The target was the 2Fe-2S ferredoxin-type domain of the tert-butanol monooxygenase / tert-amyl alcohol desaturase reductase subunit from Aquincola tertiaricarbonis.

Target sequence: FQIKIASTGTVLTVPNDKSIAQVLGEHGIEVPTSCQSGLCGTCKVRYLAGDVEHRDYLLSAEARTQFLTTCVSRSKGATLVLDL

Starting minibinder: SNYFVERTMREMAINLREQIREETGRYPSKKEFRRIALEIAERAAPRVFKSEYEYRLALRVMNETIDQQ

In silico complex, binder last:
Amino acid sequence: FQIKIASTGTVLTVPNDKSIAQVLGEHGIEVPTSCQSGLCGTCKVRYLAGDVEHRDYLLSAEARTQFLTTCVSRSKGATLVLDL
Amino acid sequence: SNYFVERTMREMAINLREQIREETGRYPSKKEFRRIALEIAERAAPRVFKSEYEYRLALRVMNETIDQQ
């Protein structure tokens, strides 16, 4: 799947073997990470569009409508638009 | 390592407490927060912690962090 950076319009590919956080870091966008397991919530980022496959343990159902965890979340669709 | 578990659980407790405040407008009681945090830790344990020892350490750190809030 792909991620789109809302501030720049940059589109990045997230391969199956990399997390969103890893791809962002490789592009020079540093997102805080800690546990990388979806438990601590440190890698939380707001998203503006897309169908997220949430794999975290921390976010409430309400929070999952607005946020994803860049360390573990994937996409059910083609593109996620991140509020970065 | 024990440092990874400690950092993870301290951050989890902090971030969960702030999420509840953002959603409800107030911080939860320690009793209510401990219950919610325990449910999350129990659900995560099979996939996040490598042993019973790590899980017990995680619970200890979580409860200590809550007590300091």

All structures and effects on binding were computed predictions, not measurements.

## Mutant 1

Thr8Asn with Glu11Ile left the design a stronger predicted binder. On the binder's first helix, Thr8 had packed against target Cys35 and Leu39. Asn8 kept the Cys35 contact and added hydrogen bonds to its backbone and to Ser34. Ile11 gave up the glutamate's hydrogen bonds to target Ser34 and Thr42 and packed against Cys40, while binder Ala44 lost touch with target Leu39. The Ser34 bond had in effect moved to position 8, though either substitution could explain the gain. This became the template, the best design so far.

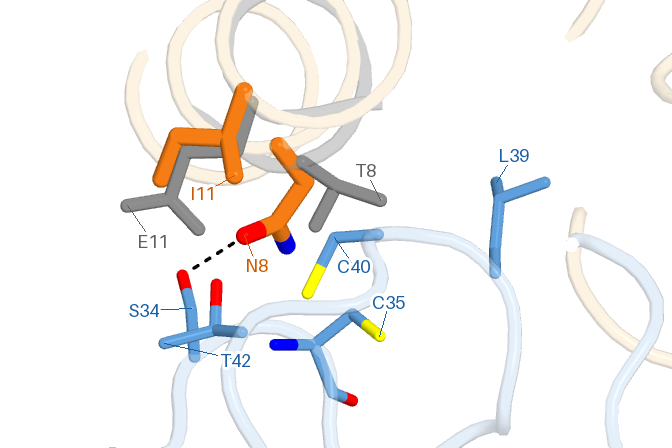
Thr8Asn and Glu11Ile near target Ser34, Cys35, Leu39, Cys40 and Thr42, with old side chains gray, new ones orange and target residues blue. Throughout, dashed lines are the polar contacts of just the one model drawn; the text goes by what most predictions agree on, which may be fewer bonds.

## Mutant 2

Predicted binding, given Arg7Ala and Asn8Ala, dropped sharply. Arg7 had only grazed target Ser34, so its alanine removed little direct contact. Ala8 could not replace the amide's hydrogen bonds and merely brushed target Cys35 and Cys40, making it the likelier culprit.

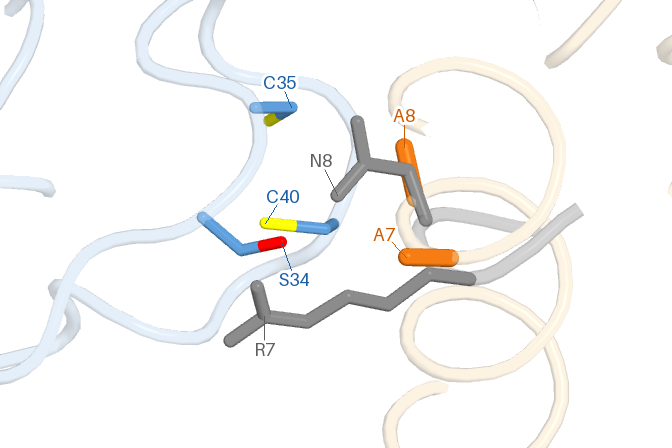
Arg7Ala and Asn8Ala beside target Ser34, Cys35 and Cys40.

## Mutant 3

Scoring Asn8Pro with Ala44Ser suggested much poorer binding. Pro8 still packed against target Cys35 but made no hydrogen bonds, and proline tends to distort a helix. On the second helix, Ser44 touched target Tyr57 as alanine had. Binder Phe4 also came away from target Ser34 and Cys35, and binder Phe49 from Leu39.

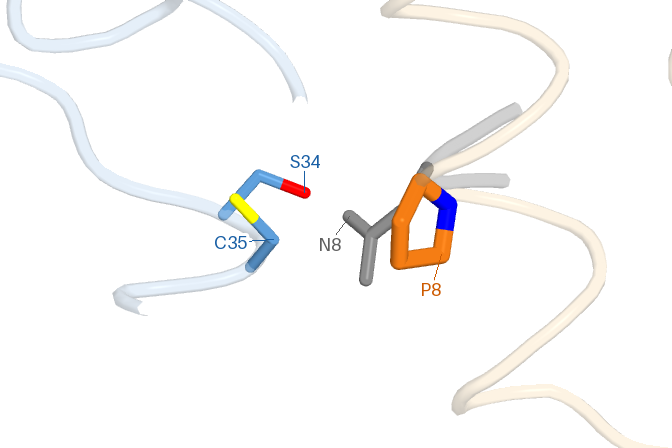
Asn8Pro beside target Ser34 and Cys35.

## Mutant 4

By the model's reckoning, the Ile11His, Glu23Val variant was a far weaker binder than the template. It could not be placed reliably, so only the old contacts were informative. A polar ring replaced the isoleucine against target Cys40, and valine could not supply Glu23's hydrogen bond to target Ser60.

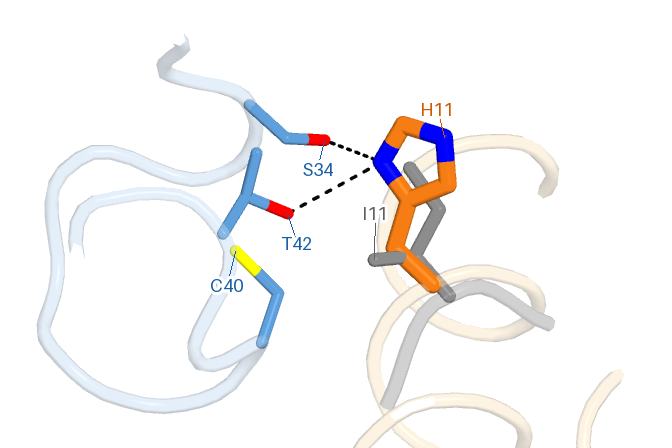
Ile11His beside target Ser34, Cys40 and Thr42.

## Mutant 5

The predicted binding outcome for Val48Asn with Phe49Ala was a heavy loss against the template. Val48, on the second helix, had rested on target Ser37 and Tyr57, and Phe49, in the following loop, on Leu39. The new complex was uncertain, but making one polar and shortening the other probably stripped nonpolar cover from this patch.

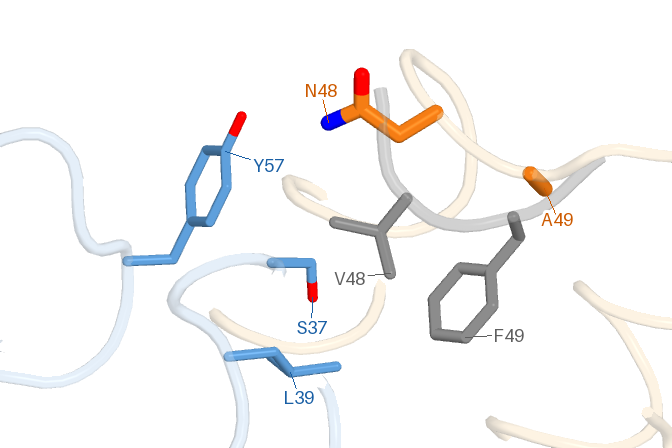
Val48Asn and Phe49Ala, overlaid on the template's pose, near target Ser37, Leu39 and Tyr57.

## Mutant 6

Ile11Asp with Asn15Gln left the design a much weaker predicted binder, with no dependable pose. Both positions had addressed target Cys40, Ile11 by packing and Asn15 by a hydrogen bond to its backbone. Aspartate would bring charge to a nonpolar contact, and glutamine's extra carbon might misplace the amide.

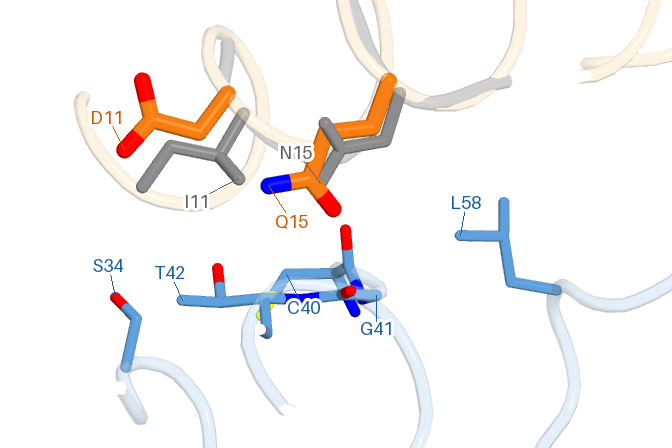
Ile11Asp and Asn15Gln, superimposed on the template's pose, near target Ser34, Cys40, Gly41, Thr42 and Leu58.

## Mutant 7

Given Asn8Ile and Ile40Lys, modelled binding fell steeply. No trustworthy complex emerged, but an isoleucine side chain cannot reproduce Asn8's hydrogen bonds to target Ser34 and Cys35. Lys40 also put a charge where the second helix had packed against target Tyr57.

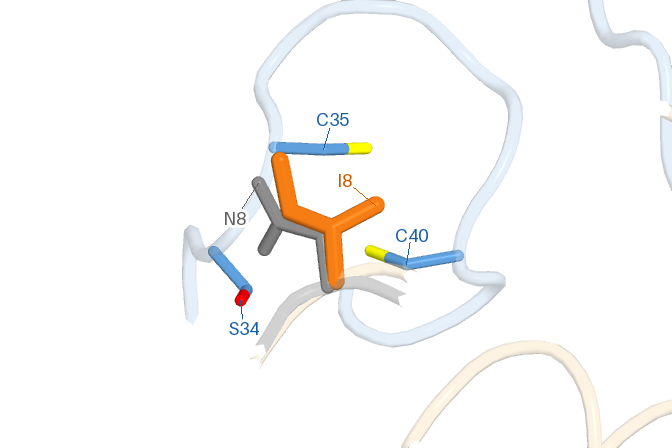
Asn8Ile beside target Ser34, Cys35 and Cys40.

## Mutant 8

Scoring Asn8Gln with Arg43Met pointed to far poorer binding, and the pose was unresolved. Arg43, on the second helix, had only skimmed target Tyr57. Glutamine kept the amide at position 8 but lengthened its reach, hinting that the bonds to target Ser34 and Cys35 depended on geometry as well as chemistry.

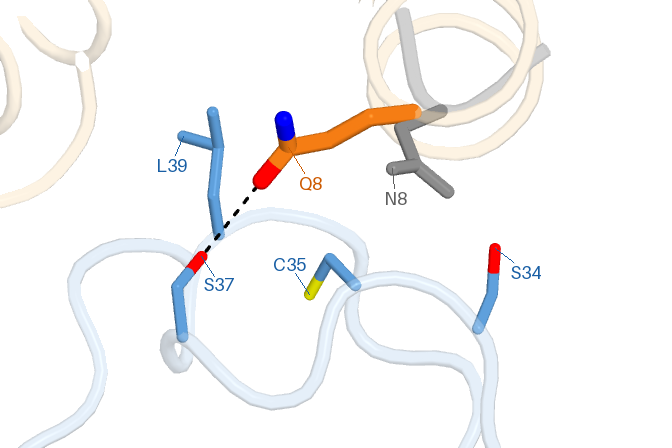
Asn8Gln beside target Ser34, Cys35, Ser37 and Leu39.

## Mutant 9

The model rated the Ile11Glu, Met12Phe variant a much weaker binder than the template. The restored glutamate did not recover its original hydrogen bonds and only brushed target Ser34, Cys40 and Thr42. Flexible Met12 had fitted among target Leu39, Cys40 and Leu58, whereas the rigid ring kept only the leucines. Both positions thus lost their packing on Cys40.

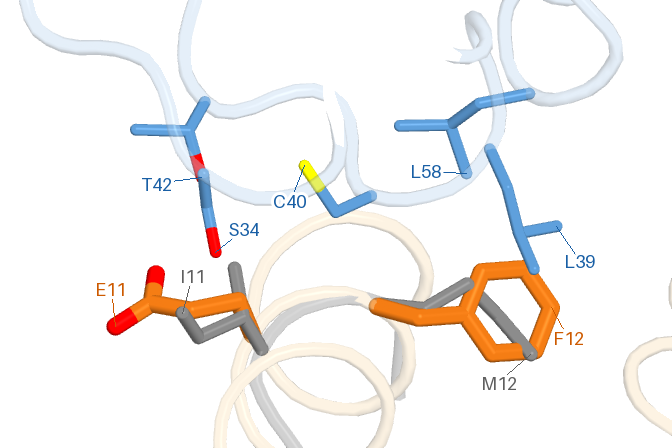
Ile11Glu and Met12Phe near target Ser34, Leu39, Cys40, Thr42 and Leu58.

## Mutant 10

For Leu16Asp with Ala44Glu, the computed binding outcome was a large loss. Leu16 had packed against target Leu58, and Ala44 against Tyr57. The model could not settle on an arrangement, plausibly because carboxylates are costly to bury against such side chains.

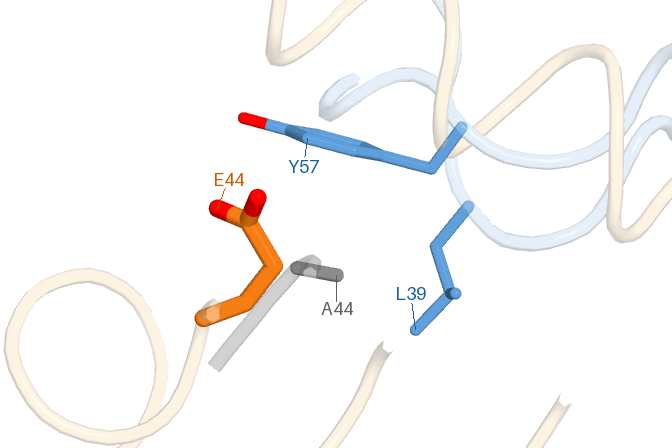
Ala44Glu, laid onto the template's pose, near target Leu39 and Tyr57.

## Mutant 11

Phe4Tyr with Ala44Ser left the design a weaker predicted binder. Early in the first helix, Tyr4 traded phenylalanine's packing on target Ser34 and Cys35 for a hydrogen bond to the Ser34 backbone. Ser44 stayed on target Tyr57, but binder Phe49 again left target Leu39, as in mutant 3, which cast suspicion on the shared serine. The new bond apparently did not repay the lost packing.

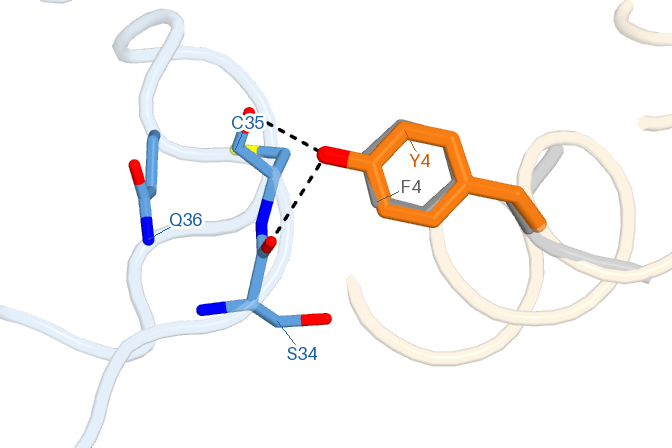
Phe4Tyr beside target Ser34, Cys35 and Gln36.

## Mutant 12

With Ala13Val and Tyr55Phe, predicted binding rose. Neither position, on the first and third helices respectively, held a steady contact with the target before or after, so the contacts did not explain the gain. The more hydrophobic side chains may have helped the binder's own packing. Both were carried into the new template.

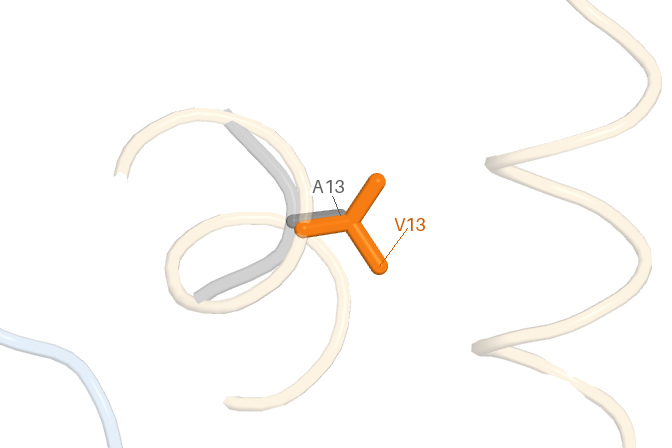
Ala13Val, with no target residue close enough to be drawn.

## Mutant 13

Scoring Ile11Met with Glu23Lys suggested much poorer binding. Met11, although hydrophobic, only grazed target Cys40, where isoleucine had packed. Glu23 had lain near the like-charged target Glu62, so lysine might have seemed a better partner, yet it scarcely reached Glu62 and lost the hydrogen bond to Ser60. Binder Arg7 gained a bond to target Ser34, while binder Phe4 slipped off Cys35.

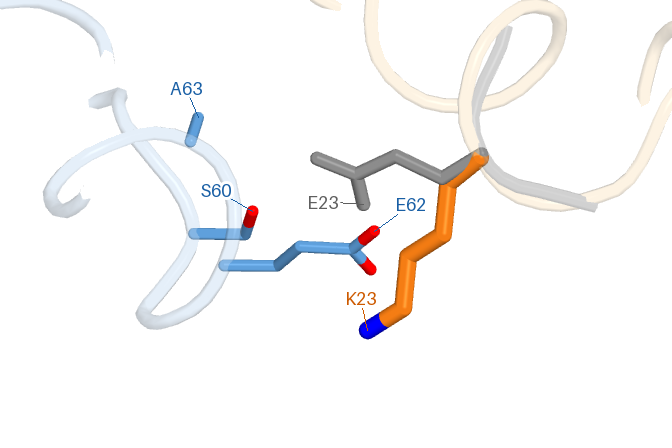
Glu23Lys beside target Ser60, Glu62 and Ala63.

## Mutant 14

In the model's estimate, the Asn8Arg, Ala44Gln variant bound far more weakly than the template. Its placement was unreliable. Both substitutions put long polar side chains where short ones had fitted, Asn8 against target Ser34 and Cys35 and Ala44 against Tyr57, so crowding was a reasonable guess.

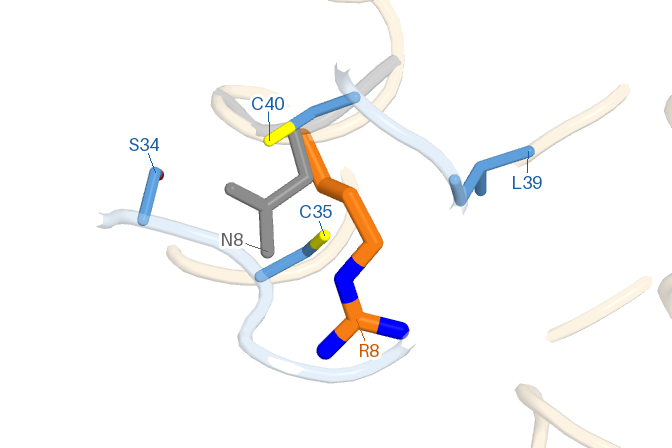
Asn8Arg, overlaid on the template's pose, near target Ser34, Cys35, Leu39 and Cys40.

## Mutant 15

Relative to the template, the predicted binding outcome for Gln19Lys with Arg47Lys was a severe loss, without a credible pose. Arg47 had made only glancing contact with target Tyr57. Gln19 had hydrogen-bonded to the target backbone at Leu58 and Ser60 and packed against Leu59. It probably mattered more, since an amide both donates and accepts hydrogen bonds, while lysine only donates.

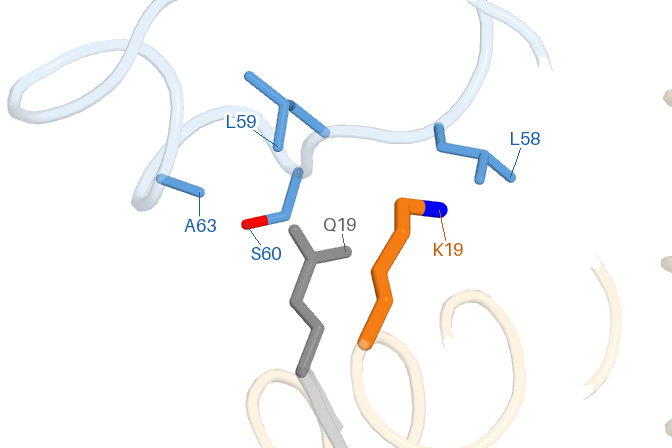
Gln19Lys beside target Leu58, Leu59, Ser60 and Ala63.

## Mutant 16

Phe33Leu with Val61Thr left the design a stronger predicted binder. These positions, on the second and third helices, had no lasting contact with the target in either form. Binder Val48, however, gained packing against target Leu39, perhaps through a small adjustment of the helices. This mutant became the template.

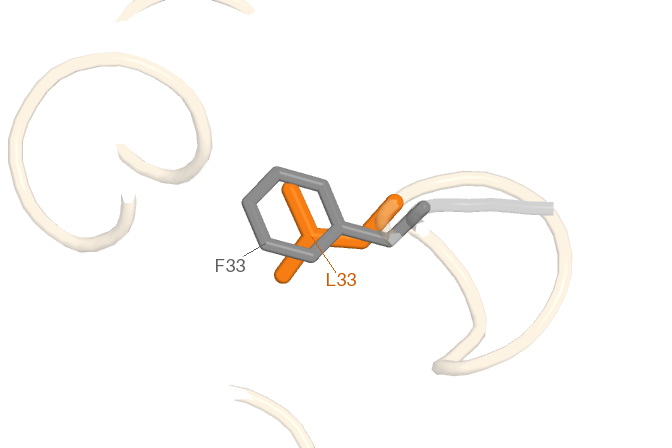
Phe33Leu, with no target residue near enough to show.

## Mutant 17

Expected binding, given Asn8Ile and Arg43Glu, dropped steeply. Ile8 packed against target Cys35 and Leu39, much as the original threonine had, without the asparagine's hydrogen bonds. In this template Arg43 bonded to the backbone of target Tyr57 and lay near the like-charged Arg64. Glu43 removed that repulsion but kept only packing on Tyr57. Binder Val48 also lost target Leu39 and Tyr57.

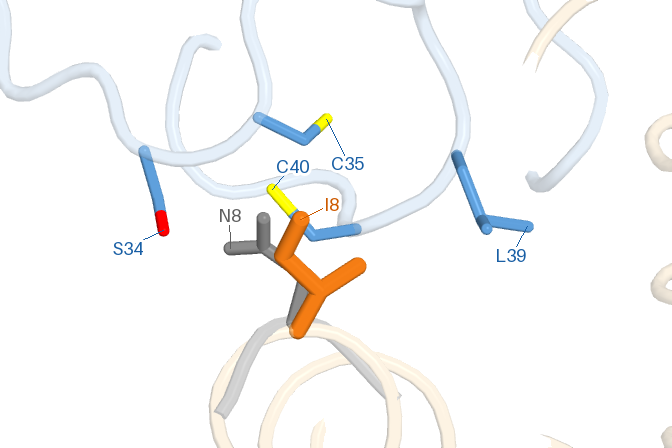
Asn8Ile beside target Ser34, Cys35, Leu39 and Cys40.

## Mutant 18

Scoring Phe4Val with Phe49Ile indicated far poorer binding. The rings had packed against target Cys35 and Leu39 respectively, and neither replacement kept a steady contact. Binder Val48 lost Leu39 too. The smaller, branched side chains were hydrophobic but apparently lacked the reach.

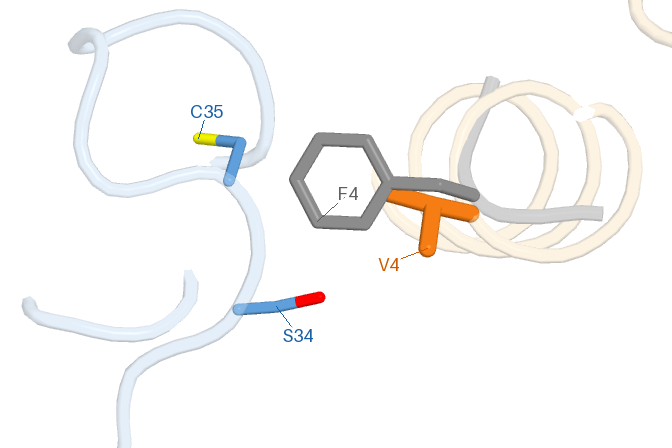
Phe4Val beside target Ser34 and Cys35.

## What the predictions favored

The best design was mutant 16, combining Thr8Asn, Glu11Ile, Ala13Val, Phe33Leu, Tyr55Phe and Val61Thr. It was predicted to bind far better than the start, with a confidently modelled interface.

Final sequence: SNYFVERNMRIMVINLREQIREETGRYPSKKELRRIALEIAERAAPRVFKSEYEFRLALRTMNETIDQQ

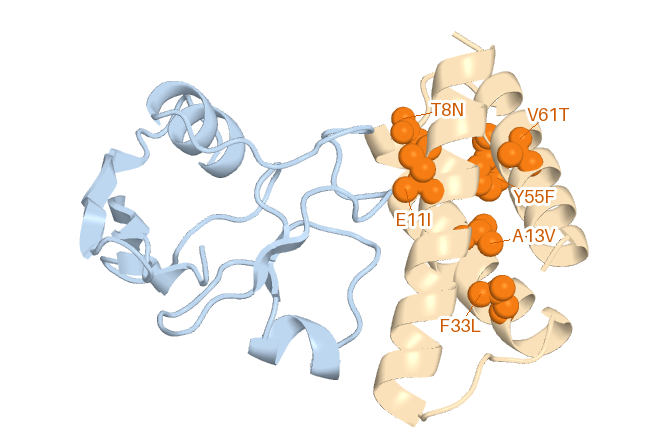
The final complex, with the target pale blue, the binder pale orange and side chains differing from the start as orange spheres.

Substitutions always came in pairs, so individual preferences remain inferences. The predictions favored a binder whose first helix offered well-placed amides to the target's loop backbone: Asn8 for Cys35 and the adjoining Ser34, Asn15 for Cys40, and Gln19 for Leu58 and Ser60. Binder Glu23 and Arg43 added hydrogen bonds to target Ser60 and Tyr57, despite nearby like charges.

Around these bonds, the model preferred nonpolar side chains of the right shape: Phe4 on target Cys35, Ile11 on Cys40, Met12 among Leu39, Cys40 and Leu58, and Leu16 on Leu58. Binder Ile40, a small Ala44 and Val48 covered target Tyr57, while Val48 and Phe49 covered Leu39.

The predictions argued against replacing the amides, shrinking the phenylalanines, putting polar or charged groups into the packing positions, or reversing a charge at the cost of a hydrogen bond. Once Asn8 and Ile11 were in place, the remaining predicted gains came from modest substitutions away from the contact surface.